Side-chain swaps in a minibinder against phosphoribosylformylglycinamidine synthase

The target is phosphoribosylformylglycinamidine synthase from Gammaproteobacteria.

Target sequence: MMEILRGSPALSAFRINKLLARFQAANIPVSTIYAEYVHFADLNAPLGGEDRERLARLLKYGPSLSSHTPTGKLLLVTPRPGTISPWSSKATDIAHNCGLSQVVRLERGVAYYVEAGTLSADQWAVVADELHDRMMESVFDALEEGAKLFASASA

Starting binder: SKEEEERQIRIVLHYSKPLLVPLFKRAKDKKEALKLAKSMMYILTGQDFPEKTVERVYDLVMKAAN

Structure prediction before any mutation:
């Protein structure tokens, strides 16, 4: 089973402004970008309320923008399925040391919410290319696709 | 730089001290505690810090816990 935990904002205003300038230079009418970390927990048993709160506290490492309601098209950027990042290895080890034995593995992605006018498929491909590393990362359209990070190669 | 390192140490302490205190108290020895501190600092900042800096974070957390 998998749980999804929203994290802190992933981009500074400086970084957002640089992305917007790149889209402007490419004549791609993106008006805003919001990005936050999102965490995927592969679990071998359900988390109780106290354990879930402990996991959420571990995964909070920036200011809270809980009042921010994401708008726009979601592009979920994750590590490429089939790999285990150094972040994943270290975060999973910490969770176990916090007594969260239900956690098989933690993974982290970035949920980008892009507000734009009507973009062509080619323009969306440029946006996605600017937001991820094609060699090391994958882009998904829904948070639930984070389950692919934990999928076995065999059925 | 030293100034940037100090800023990152303050961020680590601000966000992680409530988790680090019980982790350090449960650790078998200081070596285990320093390994956990290094890992926590990495997941918060994306950086591997030298052992001297990790030990400083450990010391600051333990002094604040008293």

All structures and binding outcomes here are computed predictions, and none has been measured in an experiment.

The first variant is Asp48Tyr, in a loop of the binder, where the aspartate only grazes the target's Lys90. It scores below the starting design, which remains the running best. The variant cannot be placed on the target with confidence, so the tyrosine's contacts are unknown. A negative charge near the lysine may be useful even with little direct contact, or the loop may accommodate a bulky ring poorly.

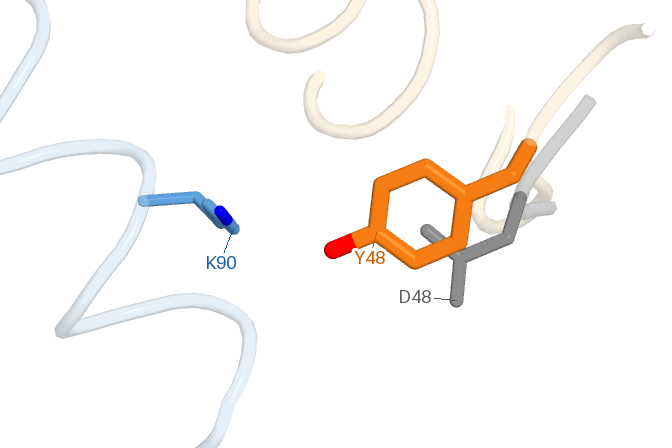
Asp48Tyr near the target's Lys90, with the old side chain in gray, the new one in orange and the target residue in blue. The close-ups each come from a single predicted structure, whose polar contacts are dashed; some don't hold up in repeat predictions, and the text doesn't count them.

Ile43Glu changes a residue in the binder's second helix that lies against the target's Trp87, Lys90 and Ala91 and hydrogen-bonds to Trp87 through its backbone. The swap is expected to reduce affinity. No reliable binding arrangement emerges. A carboxylate here would probably have to shed water to sit against largely nonpolar surfaces, a cost that the nearby lysine apparently does not repay.

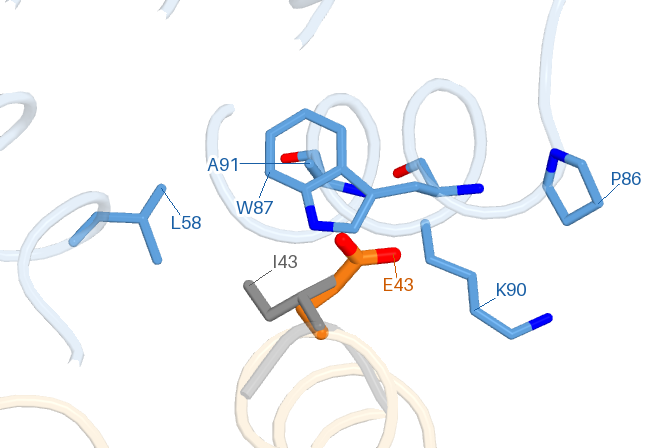
Ile43Glu overlaid on the earlier design's pose, with target residues Trp87, Lys90 and Ala91.

In the binder's first helix, Leu23Gln replaces a leucine that rests on the target's Asn97 and Cys98. By the score, this variant is inferior to the running best, and its position on the target is uncertain. Glutamine is roughly as large as leucine but ends in a polar amide, which suggests that this spot favors hydrophobic contact.

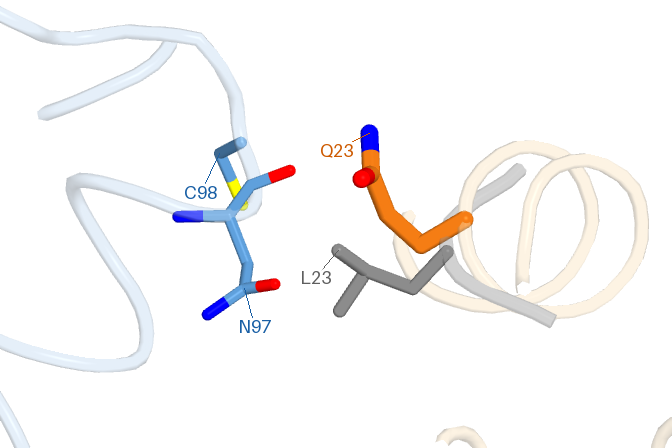
Leu23Gln overlaid on the earlier design's pose, beside target residues Asn97 and Cys98.

Tyr42Trp enlarges a ring on the binder's second helix that contacts the target's Pro86, Trp87 and Lys90. It scores below the running best. The modelled complex is too uncertain to show where the tryptophan goes. Aromatic character alone seems insufficient, perhaps because the wider indole cannot lie where the tyrosine ring does.

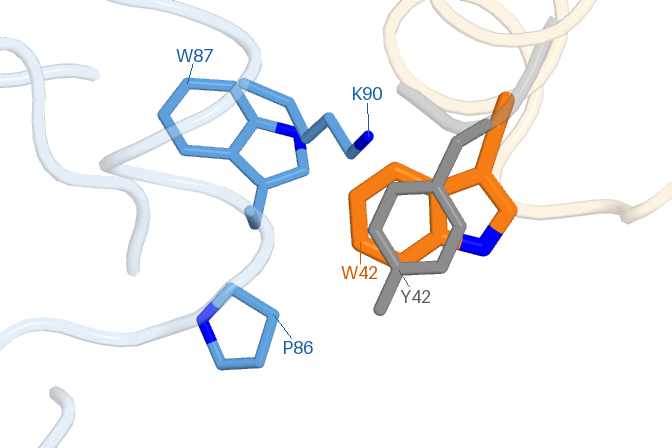
Tyr42Trp with the target's Pro86, Trp87 and Lys90.

Tyr42Asn puts a small polar residue in place of the same tyrosine, facing the target's Pro86, Trp87 and Lys90. This swap is expected to reduce affinity, and it yields no dependable docking geometry. Aromatic rings often stack well on proline and along the carbon chain of lysine, and asparagine probably offers too little surface to do the same.

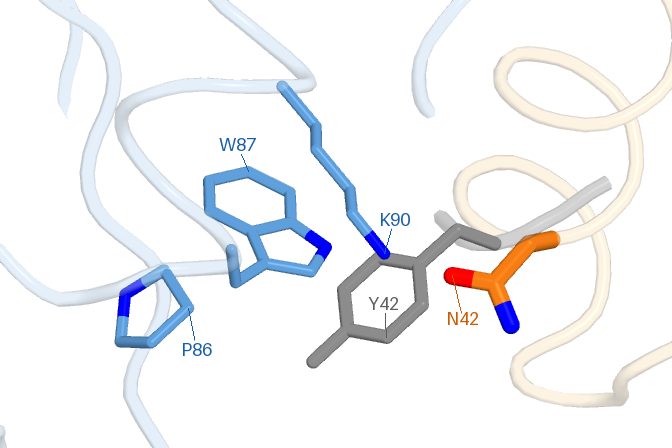
Tyr42Asn facing target residues Pro86, Trp87 and Lys90.

Arg26Trp exchanges an arginine in the binder's first helix that hydrogen-bonds to the backbone of the target's Asn97. The result is inferior by the score, so the starting design is still the running best. How the variant would sit is unresolved. Arginine carries its hydrogen-bond donors on a long, flexible chain, and a rigid indole is probably unable to reach the same backbone oxygen.

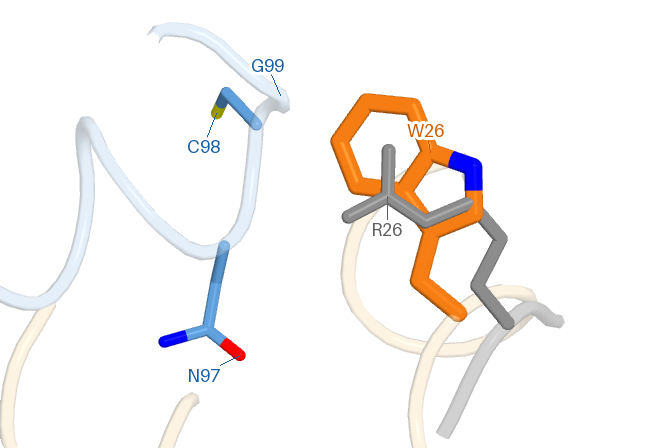
Arg26Trp overlaid on the earlier design's pose, near target residues Asn97, Cys98 and Gly99.

Ser39Asn alters a serine in the binder's second helix that touches the target's Ile94. The variant scores above the starting design and becomes the running best, so Asn39 is carried forward. The asparagine keeps the contact with Ile94 and also reaches the target's Lys90. These residues lie a turn apart on a target helix, and the longer side chain likely spans them while staying polar enough for the lysine's surroundings.

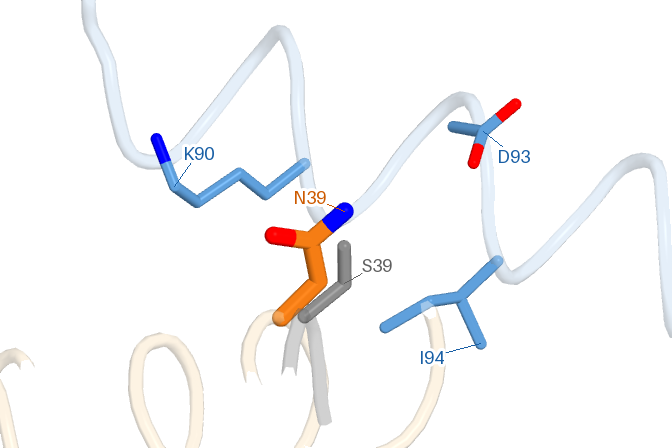
Ser39Asn with the target's Lys90, Asp93 and Ile94.

Next comes Ile43Leu. In the running best, the binder's isoleucine contacts the target's Trp87, Lys90, Ala91 and Ile94, and still makes its backbone hydrogen bond to Trp87. The swap is expected to reduce affinity sharply, and no trustworthy bound structure is obtained. Leucine has the same atoms as isoleucine but branches farther from the backbone, so this site appears to select for shape as well as hydrophobicity.

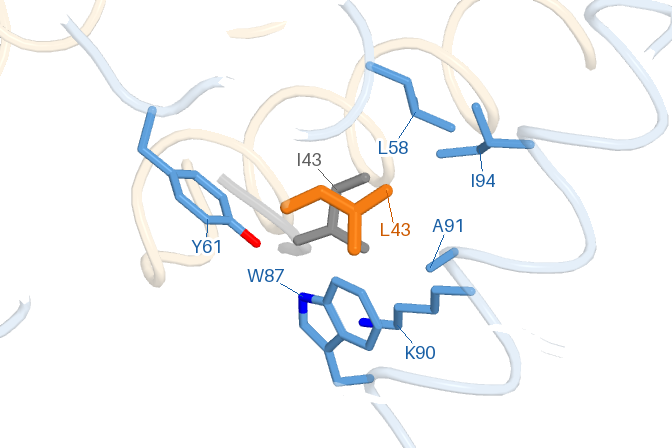
Ile43Leu among target residues including Trp87, Lys90, Ala91 and Ile94.

Leu19Trp sits in the binder's first helix, where leucine leans on the target's Arg57 and Leu58. It scores far below the running best. The prediction does not settle on a clear placement. One plausible cause is that the indole is too large for the space and holds the helix away from the target.

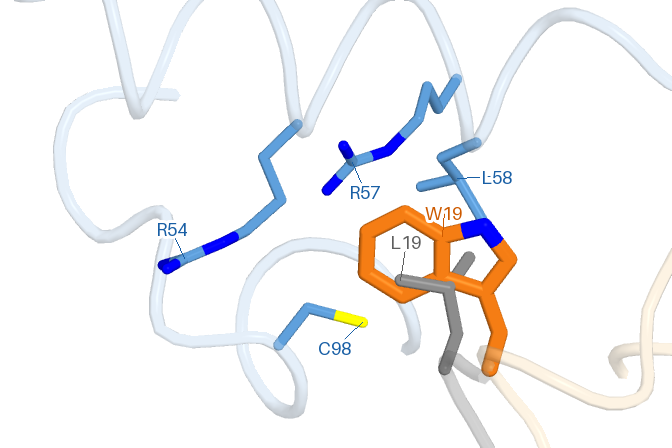
Leu19Trp with target residues Arg54, Arg57, Leu58 and Cys98.

Leu19Ala trims that same leucine, the partner of the target's Arg57 and Leu58, to a methyl group. This variant is greatly inferior by the score, and its binding mode is left in doubt. Alanine suits a helix but is probably too short to reach the target. Together with the tryptophan result, this points to a need for a medium-sized hydrophobic side chain.

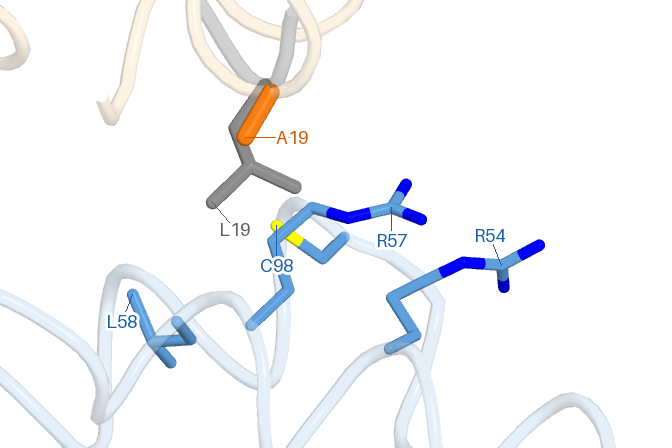
Leu19Ala overlaid on the earlier design's pose, with target residues Arg54, Arg57, Leu58 and Cys98.

Earlier in the binder's first helix, Ile11Arg replaces an isoleucine that only brushes the target's Tyr61. The swap is expected to enhance affinity greatly, and Arg11 joins Asn39 in the running best. The arginine forms a hydrogen bond to the backbone of Tyr61. Loops often leave carbonyl oxygens exposed, and reaching one here likely turns a marginal contact into an anchor.

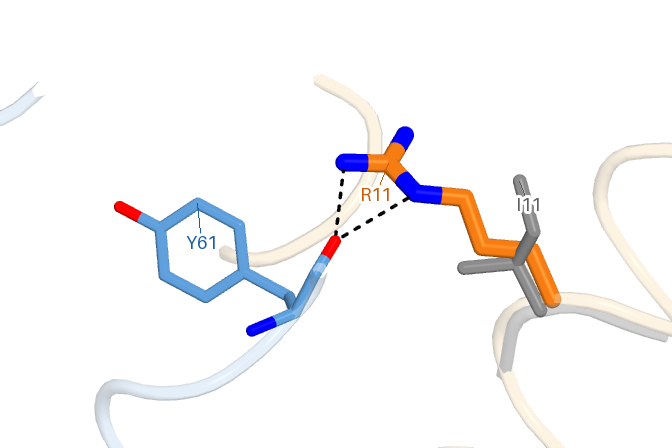
Ile11Arg beside the target's Tyr61.

Glu32Thr changes a glutamate in the binder's second helix that makes glancing contact with the target's Asn97. The variant scores about level with the running best, and Glu32 is retained. Threonine makes no consistent contact with the target, which fits a peripheral position where neither residue contributes much.

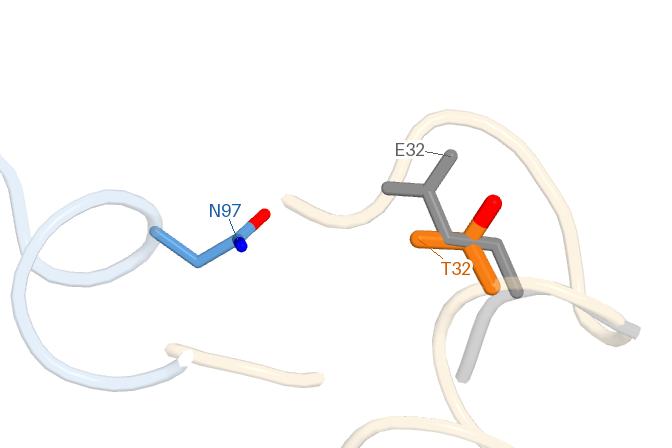
Glu32Thr near the target's Asn97.

Ile43Met puts an unbranched chain where the binder's isoleucine meets the target's Trp87, Lys90, Ala91 and Ile94. It scores below the running best. Methionine preserves the backbone hydrogen bond to Trp87 and the packing against Trp87 and Ala91, but trades Lys90 and Ile94 for the target's Leu58 and Tyr61. The new contacts apparently do not make up for the old, and a flexible chain may cost more to hold still than compact isoleucine.

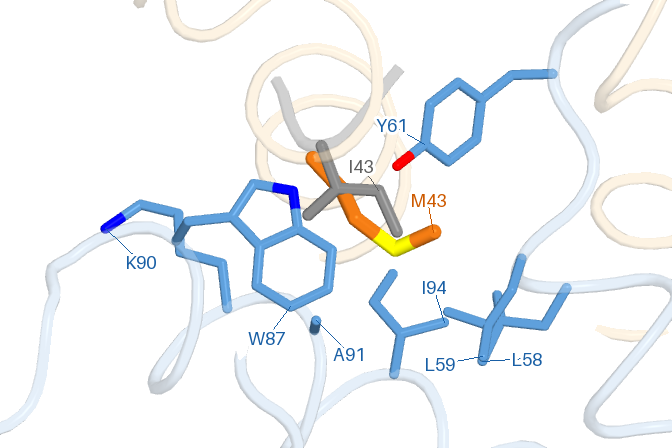
Ile43Met among target residues including Leu58, Tyr61, Trp87, Lys90, Ala91 and Ile94.

Leu44His swaps the next residue of the binder's second helix, a leucine lying against the target's Tyr61. The variant is superior by the score, and the running best now carries Ile11Arg + Ser39Asn + Leu44His. Histidine contacts the same tyrosine, while the binder's Ile43 loses touch with the target's Ile94. These contacts do not explain the gain, though a flat, partly polar ring may be a better partner for tyrosine.

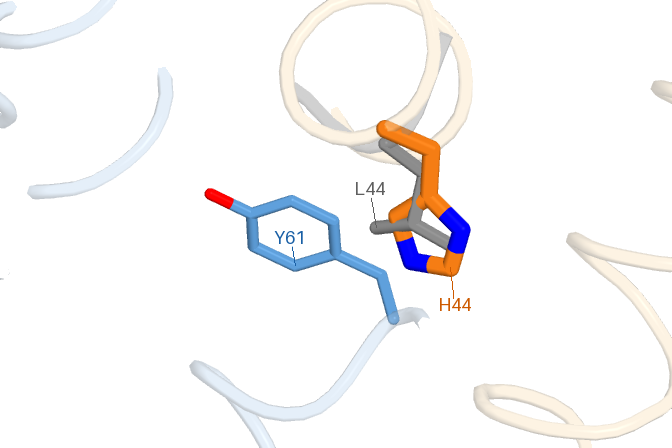
Leu44His against the target's Tyr61.

Asn39Val replaces the binder's asparagine that spans the target's Lys90 and Ile94. It scores far below the running best, so Asn39 stays. Valine touches the same target residues. Elsewhere, the binder's Leu23 gains contact with the target's Ile94, and the binder's Tyr42 parts from the target's Pro86. Valine is nonpolar and branches close to the backbone, so it may shift how the helices sit, although the contacts alone hardly account for so large a drop.

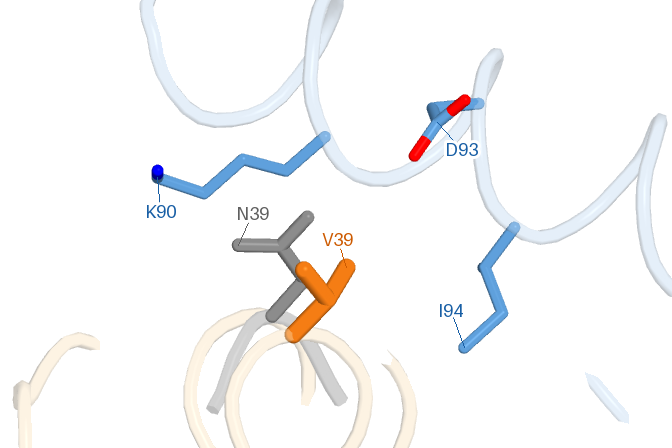
Asn39Val with target residues Lys90, Asp93 and Ile94.

Tyr42Glu introduces a negative charge where the binder's tyrosine covers the target's Pro86, Trp87 and Lys90. The swap is expected to reduce affinity and is not kept. Glutamate lies along Lys90 and forms a salt bridge with it, but no longer touches Pro86 or Trp87. The binder's Ile43 also regains the target's Ile94, and its His44 hydrogen-bonds to the backbone of the target's Leu58. The tyrosine's fit seems to be worth more than these gains together.

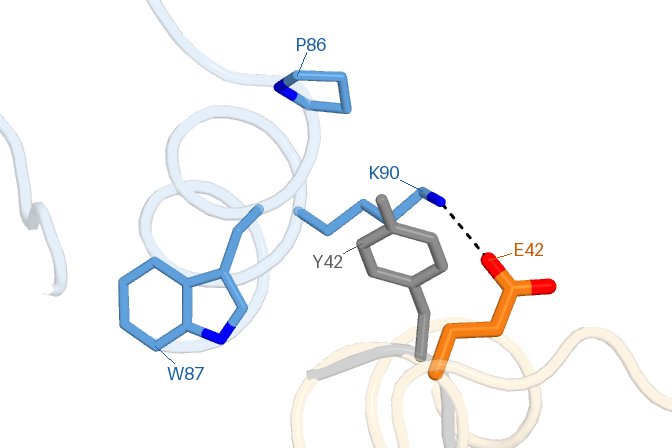
Tyr42Glu beside the target's Pro86, Trp87 and Lys90.

The best design overall is Ile11Arg + Ser39Asn + Leu44His. It scores far above the starting design, and its interface is predicted with confidence.

Final binder: SKEEEERQIRRVLHYSKPLLVPLFKRAKDKKEALKLAKNMMYIHTGQDFPEKTVERVYDLVMKAAN

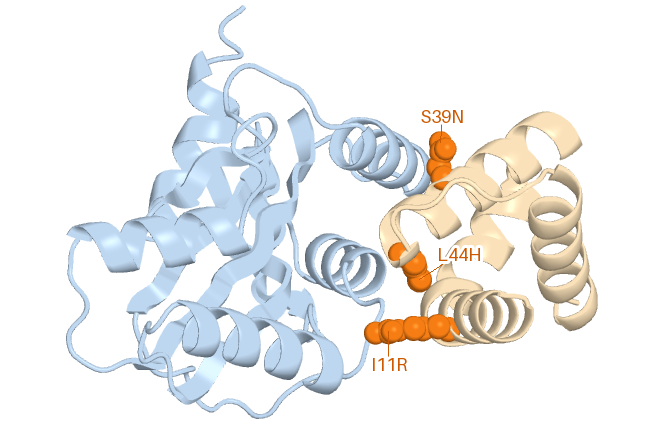
The whole final complex, with the target in pale blue, the binder in pale orange and the side chains that differ from the start as orange spheres.

The predictions favor a binder whose second helix fits closely against the target's Pro86, Trp87, Lys90, Ala91 and Ile94. At binder position 43 they prefer isoleucine over leucine, methionine or glutamate, and in the final model its backbone hydrogen-bonds to the target's Trp87 and Arg108. Position 42 does best with tyrosine's single ring, and position 39 with asparagine over serine or valine. On the binder's first helix, they favor leucine at 19, against the target's Arg57 and Leu58, and at 23, against its Asn97 and Cys98.

Around this core, the predictions favor arginines at binder positions 11 and 26, long enough to reach the target's backbone at Tyr61 and Asn97, and histidine at 44 against Tyr61. The binder's Tyr15, Leu36 and Met40 also line the interface, but their preferences are untested, while position 32 tolerates threonine. The changes to avoid, as modelled, are tryptophan at 19, 26 or 42, tyrosine at 48, and smaller or more polar replacements at 19, 23, 42 and 43, even when one offers a salt bridge.